The target is the DUF4183 domain-containing protein from Euryarchaeota archaeon.

Target sequence: MAIGGVERLTLMTPTCAHSVGSDVSITVPGPGMIVAYAKVWVALDHTAGSTDQIVITVNATTICTRDLWAGDALASFSLPTDYYYYNVPVVRPFAIAAAGTYTYGVNGVMLQGASPGDGIHKSVLLLVFYPG

Starting binder, a 73-residue minibinder: SNRHYSAKDLKGVAKFLQHHYDHAKDDMSKKKRKNFKKLFKELQKVIKEGEKTGKVDQKKANELIEKILDGFA

Structure prediction before any mutation:
Amino acid sequence: MAIGGVERLTLMTPTCAHSVGSDVSITVPGPGMIVAYAKVWVALDHTAGSTDQIVITVNATTICTRDLWAGDALASFSLPTDYYYYNVPVVRPFAIAAAGTYTYGVNGVMLQGASPGDGIHKSVLLLVFYPG
Amino acid sequence: SNRHYSAKDLKGVAKFLQHHYDHAKDDMSKKKRKNFKKLFKELQKVIKEGEKTGKVDQKKANELIEKILDGFA
């Protein structure tokens, strides 16, 4: 298995962005599945009356598709103006056809309510290989 | 990251960076605190020039923000 962590703030916008320093690589001997386990500490820069929502993904490239595997955090329009901090879990399998070195990282995008202080503050990414 | 910043965008980022620094400074070394103040002053100059001319120096803005963020790591 492979594990990495980063404690480096990456600011978020409505454009999908890669979390700086989040990449983890694993070398596998053949076909199987790589399961990614991530915990991502995010901040939402919230103003009362708007909804702020961040989408968190783990992918091989900078892709923020909001699907079954994506993580999500939201500050409701009814919450007071403040900074809100969340730990967002992401669990995602990747089918592996061949031996090789595979690299995955953490990405994020503001789906709603982008503000200057929205960001990924830190993350941990664990990769586990299951042969077969 | 190489983002496109308006002067308004940069003012918002500067406000957030000041806020984050105020909460982080007691855990930062004297060297890191001094470096933040230097870079933040340069960022304010980029903002002021961007407001004056209507054109933000994108390369300088991105470099300064990334260096400031590195200093919090």

Everything below, the structures as well as the binding outcomes, comes from computation; nothing was measured in the laboratory.

### Design 1: R3I, H20S, L69Y

The starting binder served as the first current lead, and three mutations were made to it. In the lead, loop residue R3 lay against the target's T13, H20 on helix 1 only brushed H121, and L69 on helix 3 rested on the target's L9 and L11.

The R3I, H20S, L69Y variant was predicted to bind the target less avidly than the current lead, which stayed in place. The model gave no dependable placement for the altered binder, so its contacts cannot explain the result.

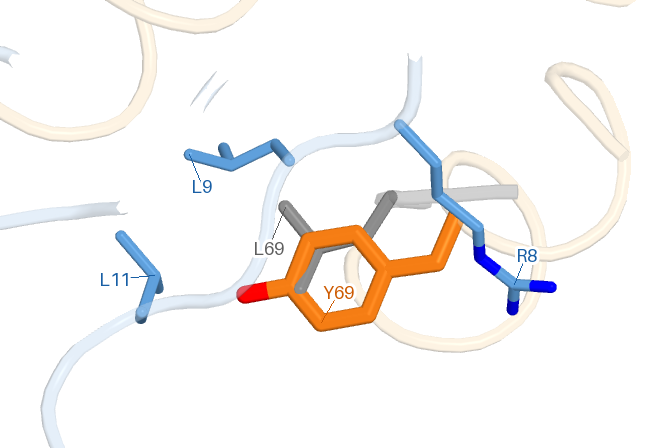
L69Y near the target's R8, L9 and L11, with the old side chain in gray, the new one in orange and target residues in blue. Each close-up shows one of several predicted models, with close polar atoms joined by dashes; the text counts only contacts that most of the models share.

### Design 2: F16A, F72S, A73Q

F16, on helix 1, covered the target's L9, L11, Y83 and G117. F72 had no lasting contact, and A73, in the C-terminal loop, sat against R8.

The predicted grip of the F16A, F72S, A73Q variant on the target tightened greatly, and it became the current lead. A16 kept only G117, S72 grazed E7, and Q73 stayed on R8. Nearby, V13 reached L11, D9 met P116 and K15 met D45, while E66 lost its salt bridge with R8. Possibly the smaller A16 let helix 1 settle closer, though the three mutations were not separated.

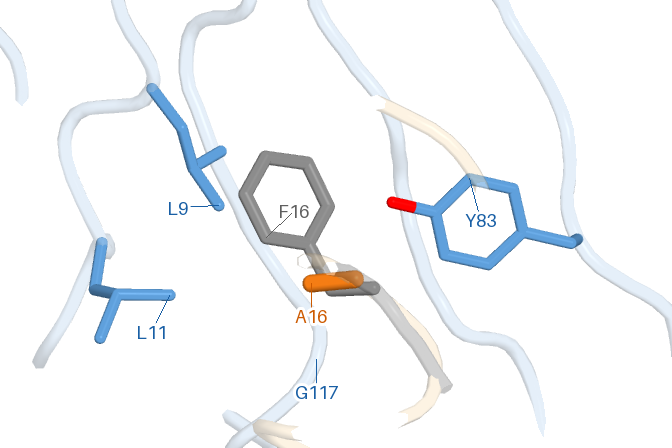
F16A near the target's L9, L11, Y83 and G117, with the old binder laid onto the new pose.

### Design 3: R3M, L69M, D70L

In the new lead, R3 lightly touched the target's L11 and T13, L69 rested on L9, and D70, on helix 3, formed a salt bridge with R8.

On this prediction, R3M, L69M and D70L together would make binding weaker, so the lead was kept. M3 lay against T13 and M69 covered both L9 and L11, yet L70 only skimmed R8. The likeliest cost is the lost charge pairing, since leucine cannot answer an arginine's positive charge.

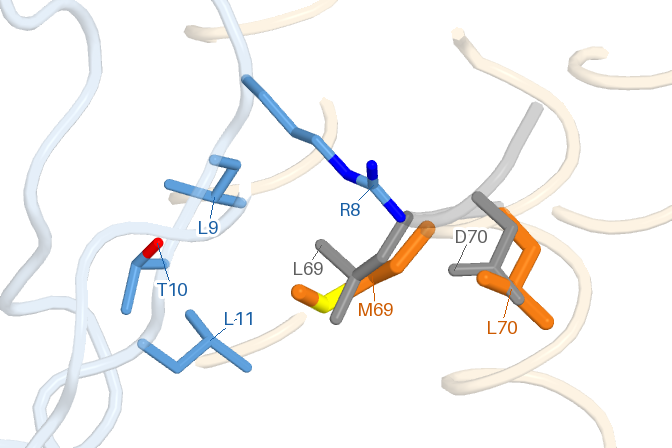
L69M and D70L near the target's R8, L9, T10 and L11.

### Design 4: D9K, H19Y, D70L

D9 sat against the target's P116. H19, on helix 1, lay on Y83 and hydrogen-bonded to Y85, and D70 held its salt bridge with R8.

With D9K, H19Y and D70L included, the binder was expected to underperform the current lead by a wide margin. K9 stayed on P116 and Y19 lay on both tyrosines, but the hydrogen bond to Y85 was gone. L70 again had little hold on R8, and K15 left D45. H20 gained a hydrogen bond to H121. Lost polar and charged contacts may outweigh the added aromatic surface.

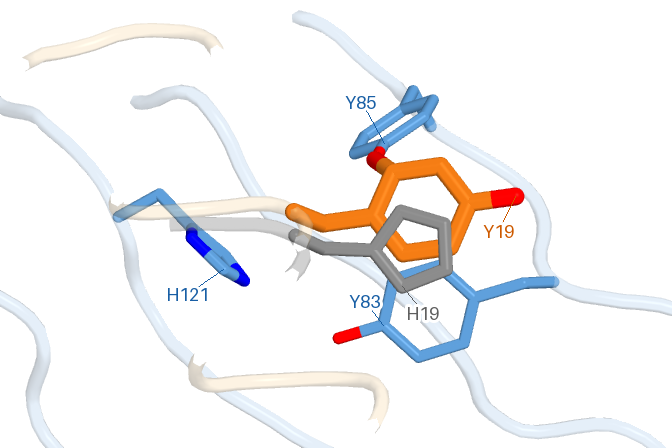
H19Y near the target's Y83, Y85 and H121.

### Design 5: K15A, A16V, A24H

K15 touched the target's D45 and Y83 and formed a salt bridge with D45. A16 sat against G117, and A24, farther along helix 1, against E7.

The K15A, A16V, A24H variant was predicted to bind the target far less avidly than the current lead, which was retained. No trustworthy pose emerged. Alanine at 15 cannot pair with D45's charge, which may have contributed, but the design does not isolate that loss.

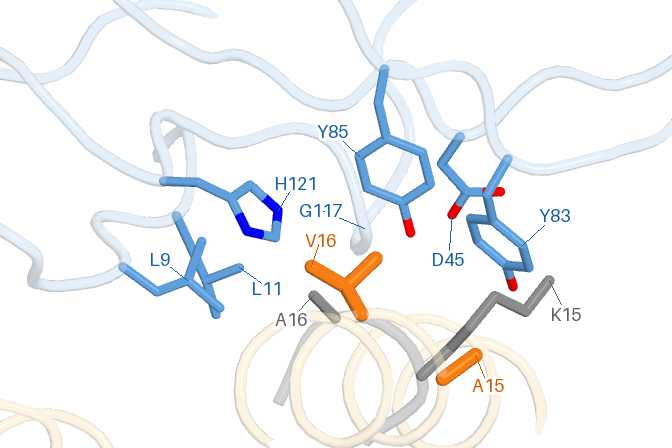
K15A and A16V near the target's L9, L11, D45, Y83, Y85, G117 and H121.

### Design 6: L17F, A24F, Q73D

L17 rested on the target's L9, A24 on E7, and Q73 on R8.

The predicted grip of the L17F, A24F, Q73D variant on the target tightened, and it replaced the current lead. F17 still covered L9. F24 spread over E7, W41, H121 and K122, while D73 touched V6 and R8 and formed a salt bridge with R8. H20 now hydrogen-bonded to H121 and to the backbone of E7. The likely gain is broader aromatic contact plus a matched charge, with the shares unresolved.

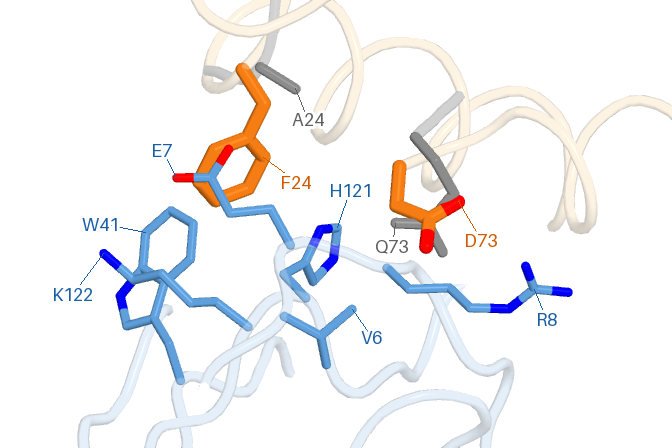
A24F and Q73D near the target's V6, E7, R8, W41, H121 and K122.

### Design 7: R3G, F24H, D73E

R3 had a faint contact with the target's T13. F24 covered E7, W41, H121 and K122, and D73 touched V6 and paired with R8.

On this prediction, R3G, F24H and D73E together would make binding weaker, and the lead was unchanged. G3 touched nothing steadily, H24 kept only E7, and E73 stayed near V6 and R8 without the salt bridge. Histidine's smaller, more polar ring probably covers this patch less well than phenylalanine.

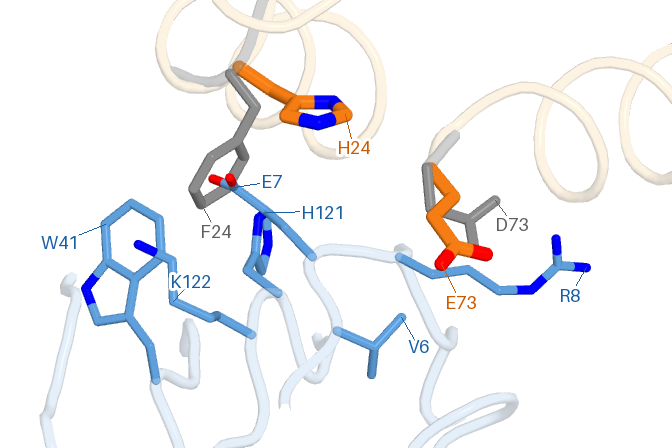
F24H and D73E near the target's V6, E7, R8, W41, H121 and K122.

### Design 8: R3N, A16V, H19F

R3 grazed the target's T13 and A16 sat on G117. H19 lay against Y83 and Y85 and hydrogen-bonded to Y85.

With R3N, A16V and H19F included, the binder was expected to fall far short of the current lead, which remained. N3 lost T13, while V16 reached L9 as well as G117. F19 moved onto W41, Y85 and H121 without a hydrogen bond, and K15 lost its salt bridge with D45. Phenylalanine's nonpolar ring cannot replace histidine's hydrogen bond, a plausible part of the loss.

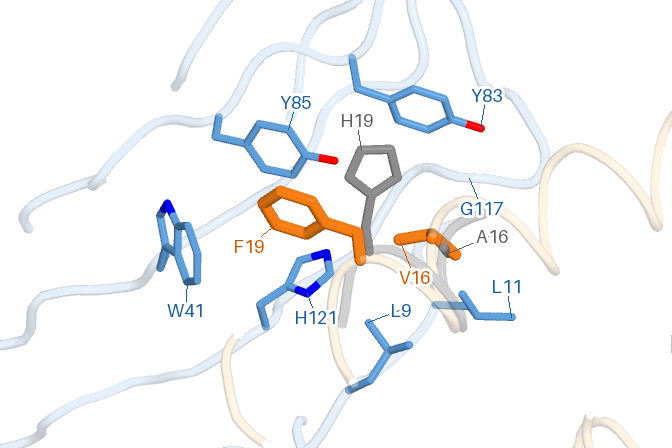
A16V and H19F near the target's L9, L11, W41, Y83, Y85, G117 and H121.

### Design 9: V13I, F24Y, L69Y

V13, on helix 1, touched the target's L11 and P116. F24 covered E7, W41, H121 and K122, and L69 rested on L9 and L11.

The V13I, F24Y, L69Y variant was predicted to bind the target much less avidly than the current lead, which stayed. I13 kept both contacts, but Y24 lost W41. Y69 gave up L9, though its side chain hydrogen-bonded to the backbone of L11. Elsewhere, S72 lost its hydrogen bond to the backbone of L9. Tyrosine's added polarity may suit these nonpolar contacts poorly.

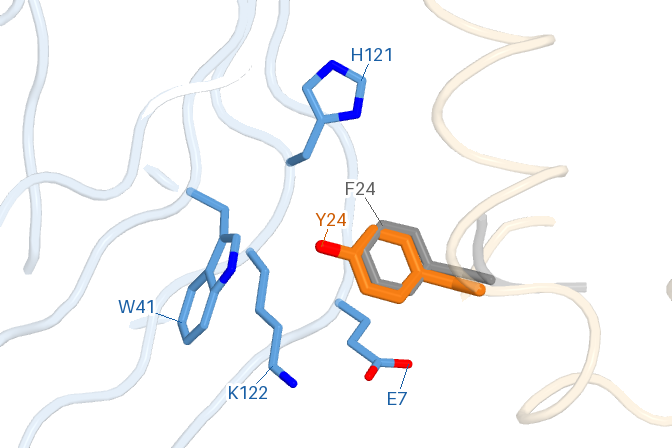
F24Y near the target's E7, W41, H121 and K122.

### Design 10: D9F, H19Y, H23V

D9 sat on the target's P116. H19 touched Y83 and Y85, and H23, one turn along the helix, touched W41 and Y85; both histidines hydrogen-bonded to Y85.

The predicted grip of the D9F, H19Y, H23V variant on the target loosened, so the lead held. F9 kept P116. Y19 spread across W41, A43, Y83, Y85 and H121 and hydrogen-bonded to W41, whereas V23 kept only W41. Both hydrogen bonds to Y85 were gone, which may have offset Y19's wider contact.

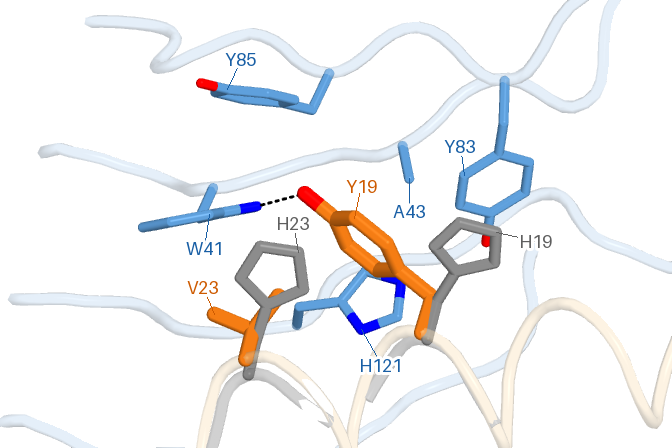
H19Y and H23V near the target's W41, A43, Y83, Y85 and H121.

### Design 11: V13L, D27W, L69E

V13 touched the target's L11 and P116, and L69 covered L9 and L11. D27, on helix 1, lay against E7 despite their like charges.

On this prediction, V13L, D27W and L69E together would make binding much weaker, and the lead was kept. The pose was too uncertain to interpret. A charged glutamate is a poor match for two leucines, so L69E is a reasonable suspect, but only that.

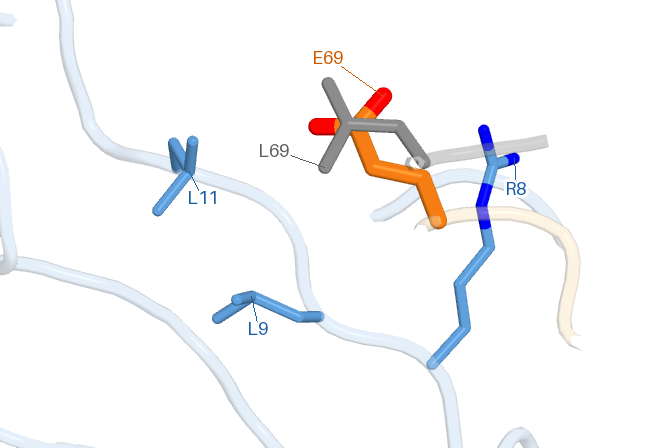
L69E near the target's R8, L9 and L11.

### Design 12: R3S, H23F, D73Q

R3 brushed the target's T13. H23 touched W41 and Y85 with a hydrogen bond to Y85, and D73 touched V6 and paired with R8.

With R3S, H23F and D73Q included, the binder was expected to underperform the current lead, which was not replaced. F23 and Q73 kept their neighbors but lost the hydrogen bond and the salt bridge, respectively. H20 also lost its bond to E7's backbone. The pattern suggests that touching the same residues is not enough when polar pairing disappears.

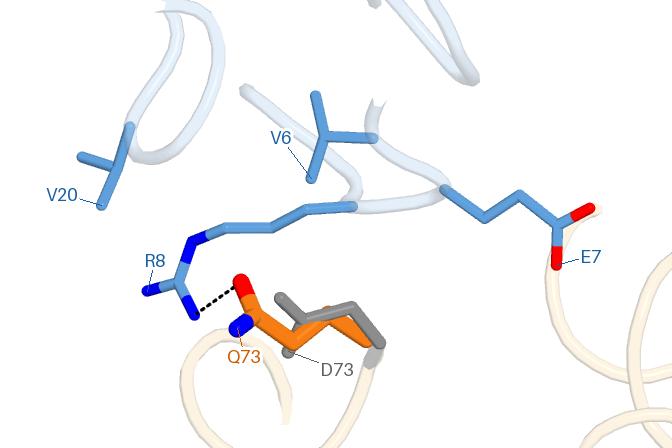
D73Q near the target's V6, E7, R8 and V20.

### Design 13: V13I, F17Q, L69R

V13 met the target's L11 and P116, F17 lay on L9, and L69 covered L9 and L11.

The V13I, F17Q, L69R variant was predicted to bind the target far less avidly than the current lead, which stayed. I13 held its contacts, but Q17 merely grazed L9, and R69 had only slight contact with L9 and V20. Polar and charged side chains probably make poor partners for these leucines.

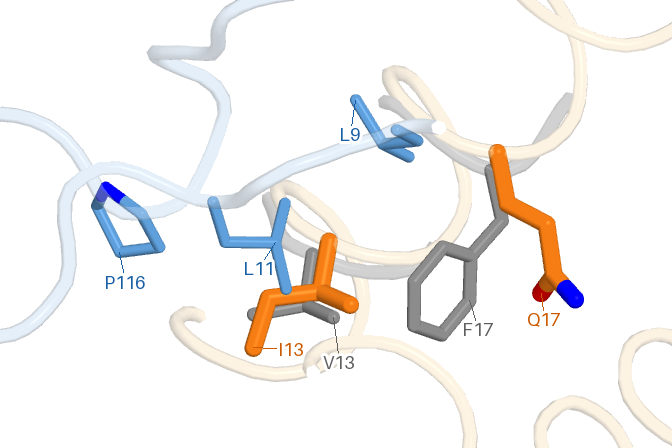
V13I and F17Q near the target's L9, L11 and P116.

### Design 14: G12L, F24M, D73E

G12 lightly touched the target's D45, P116 and G117. F24 covered E7, W41, H121 and K122, and D73 touched V6 and paired with R8.

The predicted grip of the G12L, F24M, D73E variant on the target loosened greatly, leaving the lead unchanged. L12 settled on P116, M24 kept only E7, and E73 lost the salt bridge. K15 also came away from D45. Methionine lacks the flat aromatic face of phenylalanine, which may explain the narrower contact at 24.

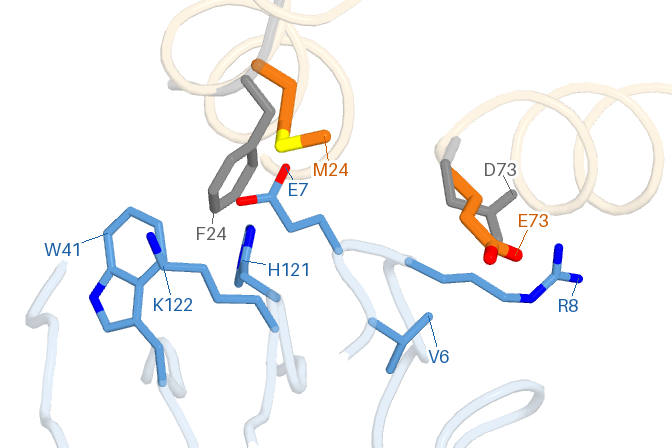
F24M and D73E near the target's V6, E7, R8, W41, H121 and K122.

### Design 15: V13W, H23I, D70Y

V13 touched the target's L11 and P116, and H23 touched W41 and Y85, hydrogen-bonding to Y85. D70 formed a salt bridge with R8 and a hydrogen bond to it through its own backbone.

On this prediction, V13W, H23I and D70Y together would make binding much weaker, and the lead remained. No reliable interface could be read. Tyrosine lacks aspartate's negative charge, a possible cost beside R8, but the three changes cannot be untangled.

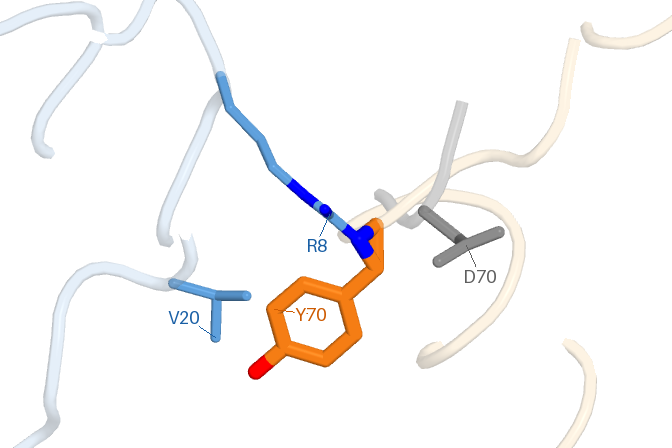
D70Y near the target's R8 and V20.

### Design 16: R3S, L69W, D73K

R3 grazed the target's T13, L69 covered L9 and L11, and D73 touched V6 and paired with R8.

With R3S, L69W and D73K included, the binder was expected to trail the current lead badly, so the lead was kept. W69 shifted to R8 and V20, with a side-chain hydrogen bond to the backbone of L9. K73 remained beside R8, and V13 lost P116. Placing one positive charge beside another is probably unfavorable.

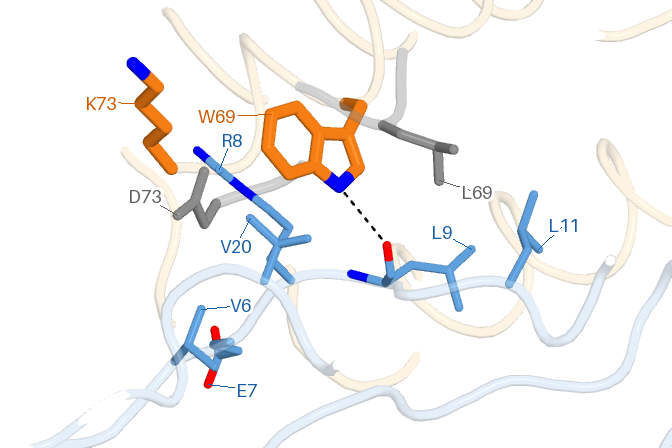
L69W and D73K near the target's V6, E7, R8, L9, L11 and V20.

### Design 17: A16E, H20R, D27Y

A16 sat on the target's G117 and D27 lay near E7. H20 touched R8, L9 and H121 and hydrogen-bonded to H121 and the backbone of E7.

The A16E, H20R, D27Y variant was predicted to bind the target much less avidly than the current lead, which stayed. The modelled placement was unreliable. Arginine at 20 would bring positive charge near R8, one possible difficulty, but no contact evidence settles it.

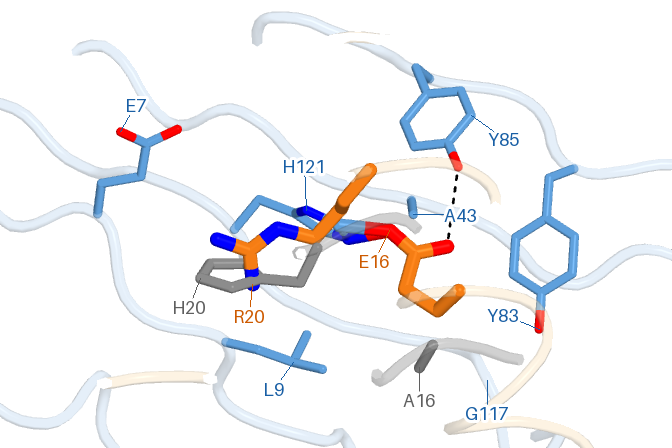
A16E and H20R near the target's E7, L9, A43, Y83, Y85, G117 and H121.

### Design 18: R3K, F24Y, D73E

R3 had its slight contact with the target's T13, F24 covered E7, W41, H121 and K122, and D73 touched V6 and paired with R8.

The predicted grip of the R3K, F24Y, D73E variant on the target loosened, and the lead was retained. K3 changed little, and E73 kept both its contacts and its salt bridge. Y24 lost W41, and H20 lost its bond to the backbone of E7. Those losses are the clearest clue, though not proof of cause.

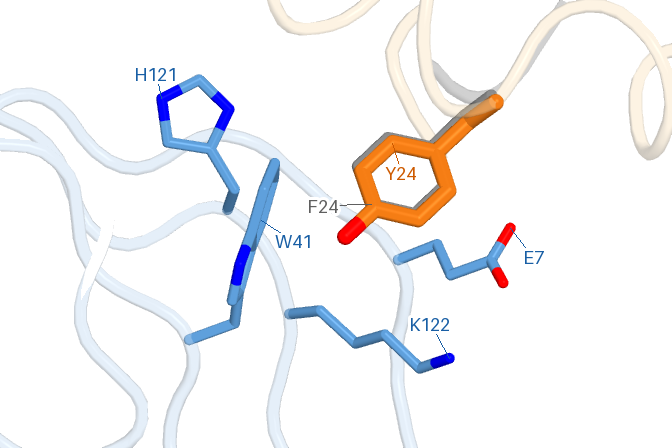
F24Y near the target's E7, W41, H121 and K122.

### Design 19: L69R, D70Q, D73E

L69 covered the target's L9 and L11. D70 and D73 each formed a salt bridge with R8, and D73 also touched V6.

On this prediction, L69R, D70Q and D73E together would make binding much weaker, and the lead was not displaced. R69 sat near the like-charged R8, with a side-chain hydrogen bond to the backbone of L9. Q70 only skimmed R8, while E73 kept its salt bridge but lost V6. Adding a positive charge and removing a negative one probably both disfavor contact with R8.

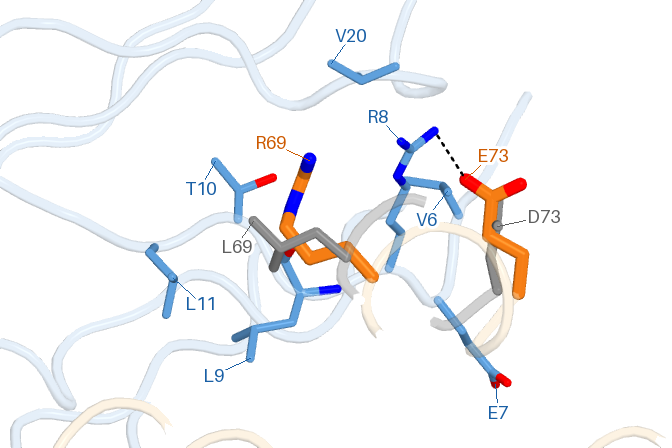
L69R and D73E near the target's V6, E7, R8, L9, T10, L11 and V20.

### What this target wants from a binder

The overall best was the sixth design, predicted to bind far more strongly than the starting binder.

Final sequence: SNRHYSAKDLKGVAKAFQHHYDHFKDDMSKKKRKNFKKLFKELQKVIKEGEKTGKVDQKKANELIEKILDGSD

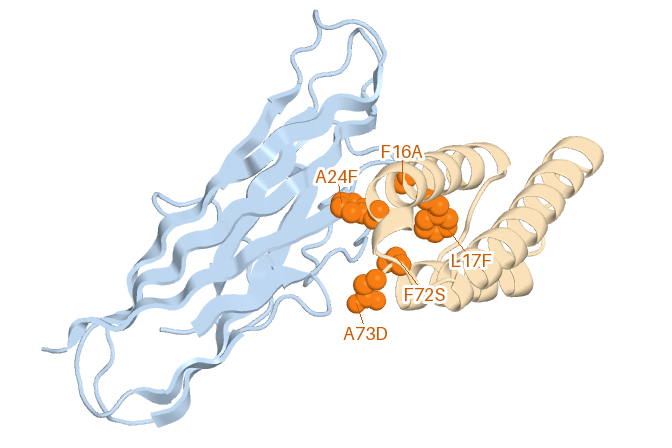
The whole final complex, with the target in pale blue, the binder in pale orange and the side chains that differ from the start as orange spheres.

Mutations always came in threes, so these lessons describe what the predictions favor, not the proven effect of any one residue.

The target's L9 and L11 favor nonpolar cover from the binder's F17 and L69. Polar or charged replacements there fell in losing designs, but so did L69M, which kept its contacts. V13 also belongs here; even V13I, with contacts intact, came only in losing sets.

Around the target's W41, H121 and K122, the predictions favor phenylalanine at 24. Histidine, methionine and tyrosine all covered less. Beside G117, small A16 is the safest choice; valine and glutamate appeared only in weaker designs.

The target's R8 favors acids at 70 and 73. Avoid lysine at 73 and uncharged residues at 70. Glutamate at 73 sometimes kept the salt bridge, so its cost is unclear. K15 complements the target's D45.

Histidines at 19, 20 and 23 supply hydrogen bonds as well as contact, and larger or greasier substitutes never came out ahead. R3 touches little, and its many replacements teach little. D27 sits near the like-charged E7, but its two replacements gave no readable pose, so that position remains an open question.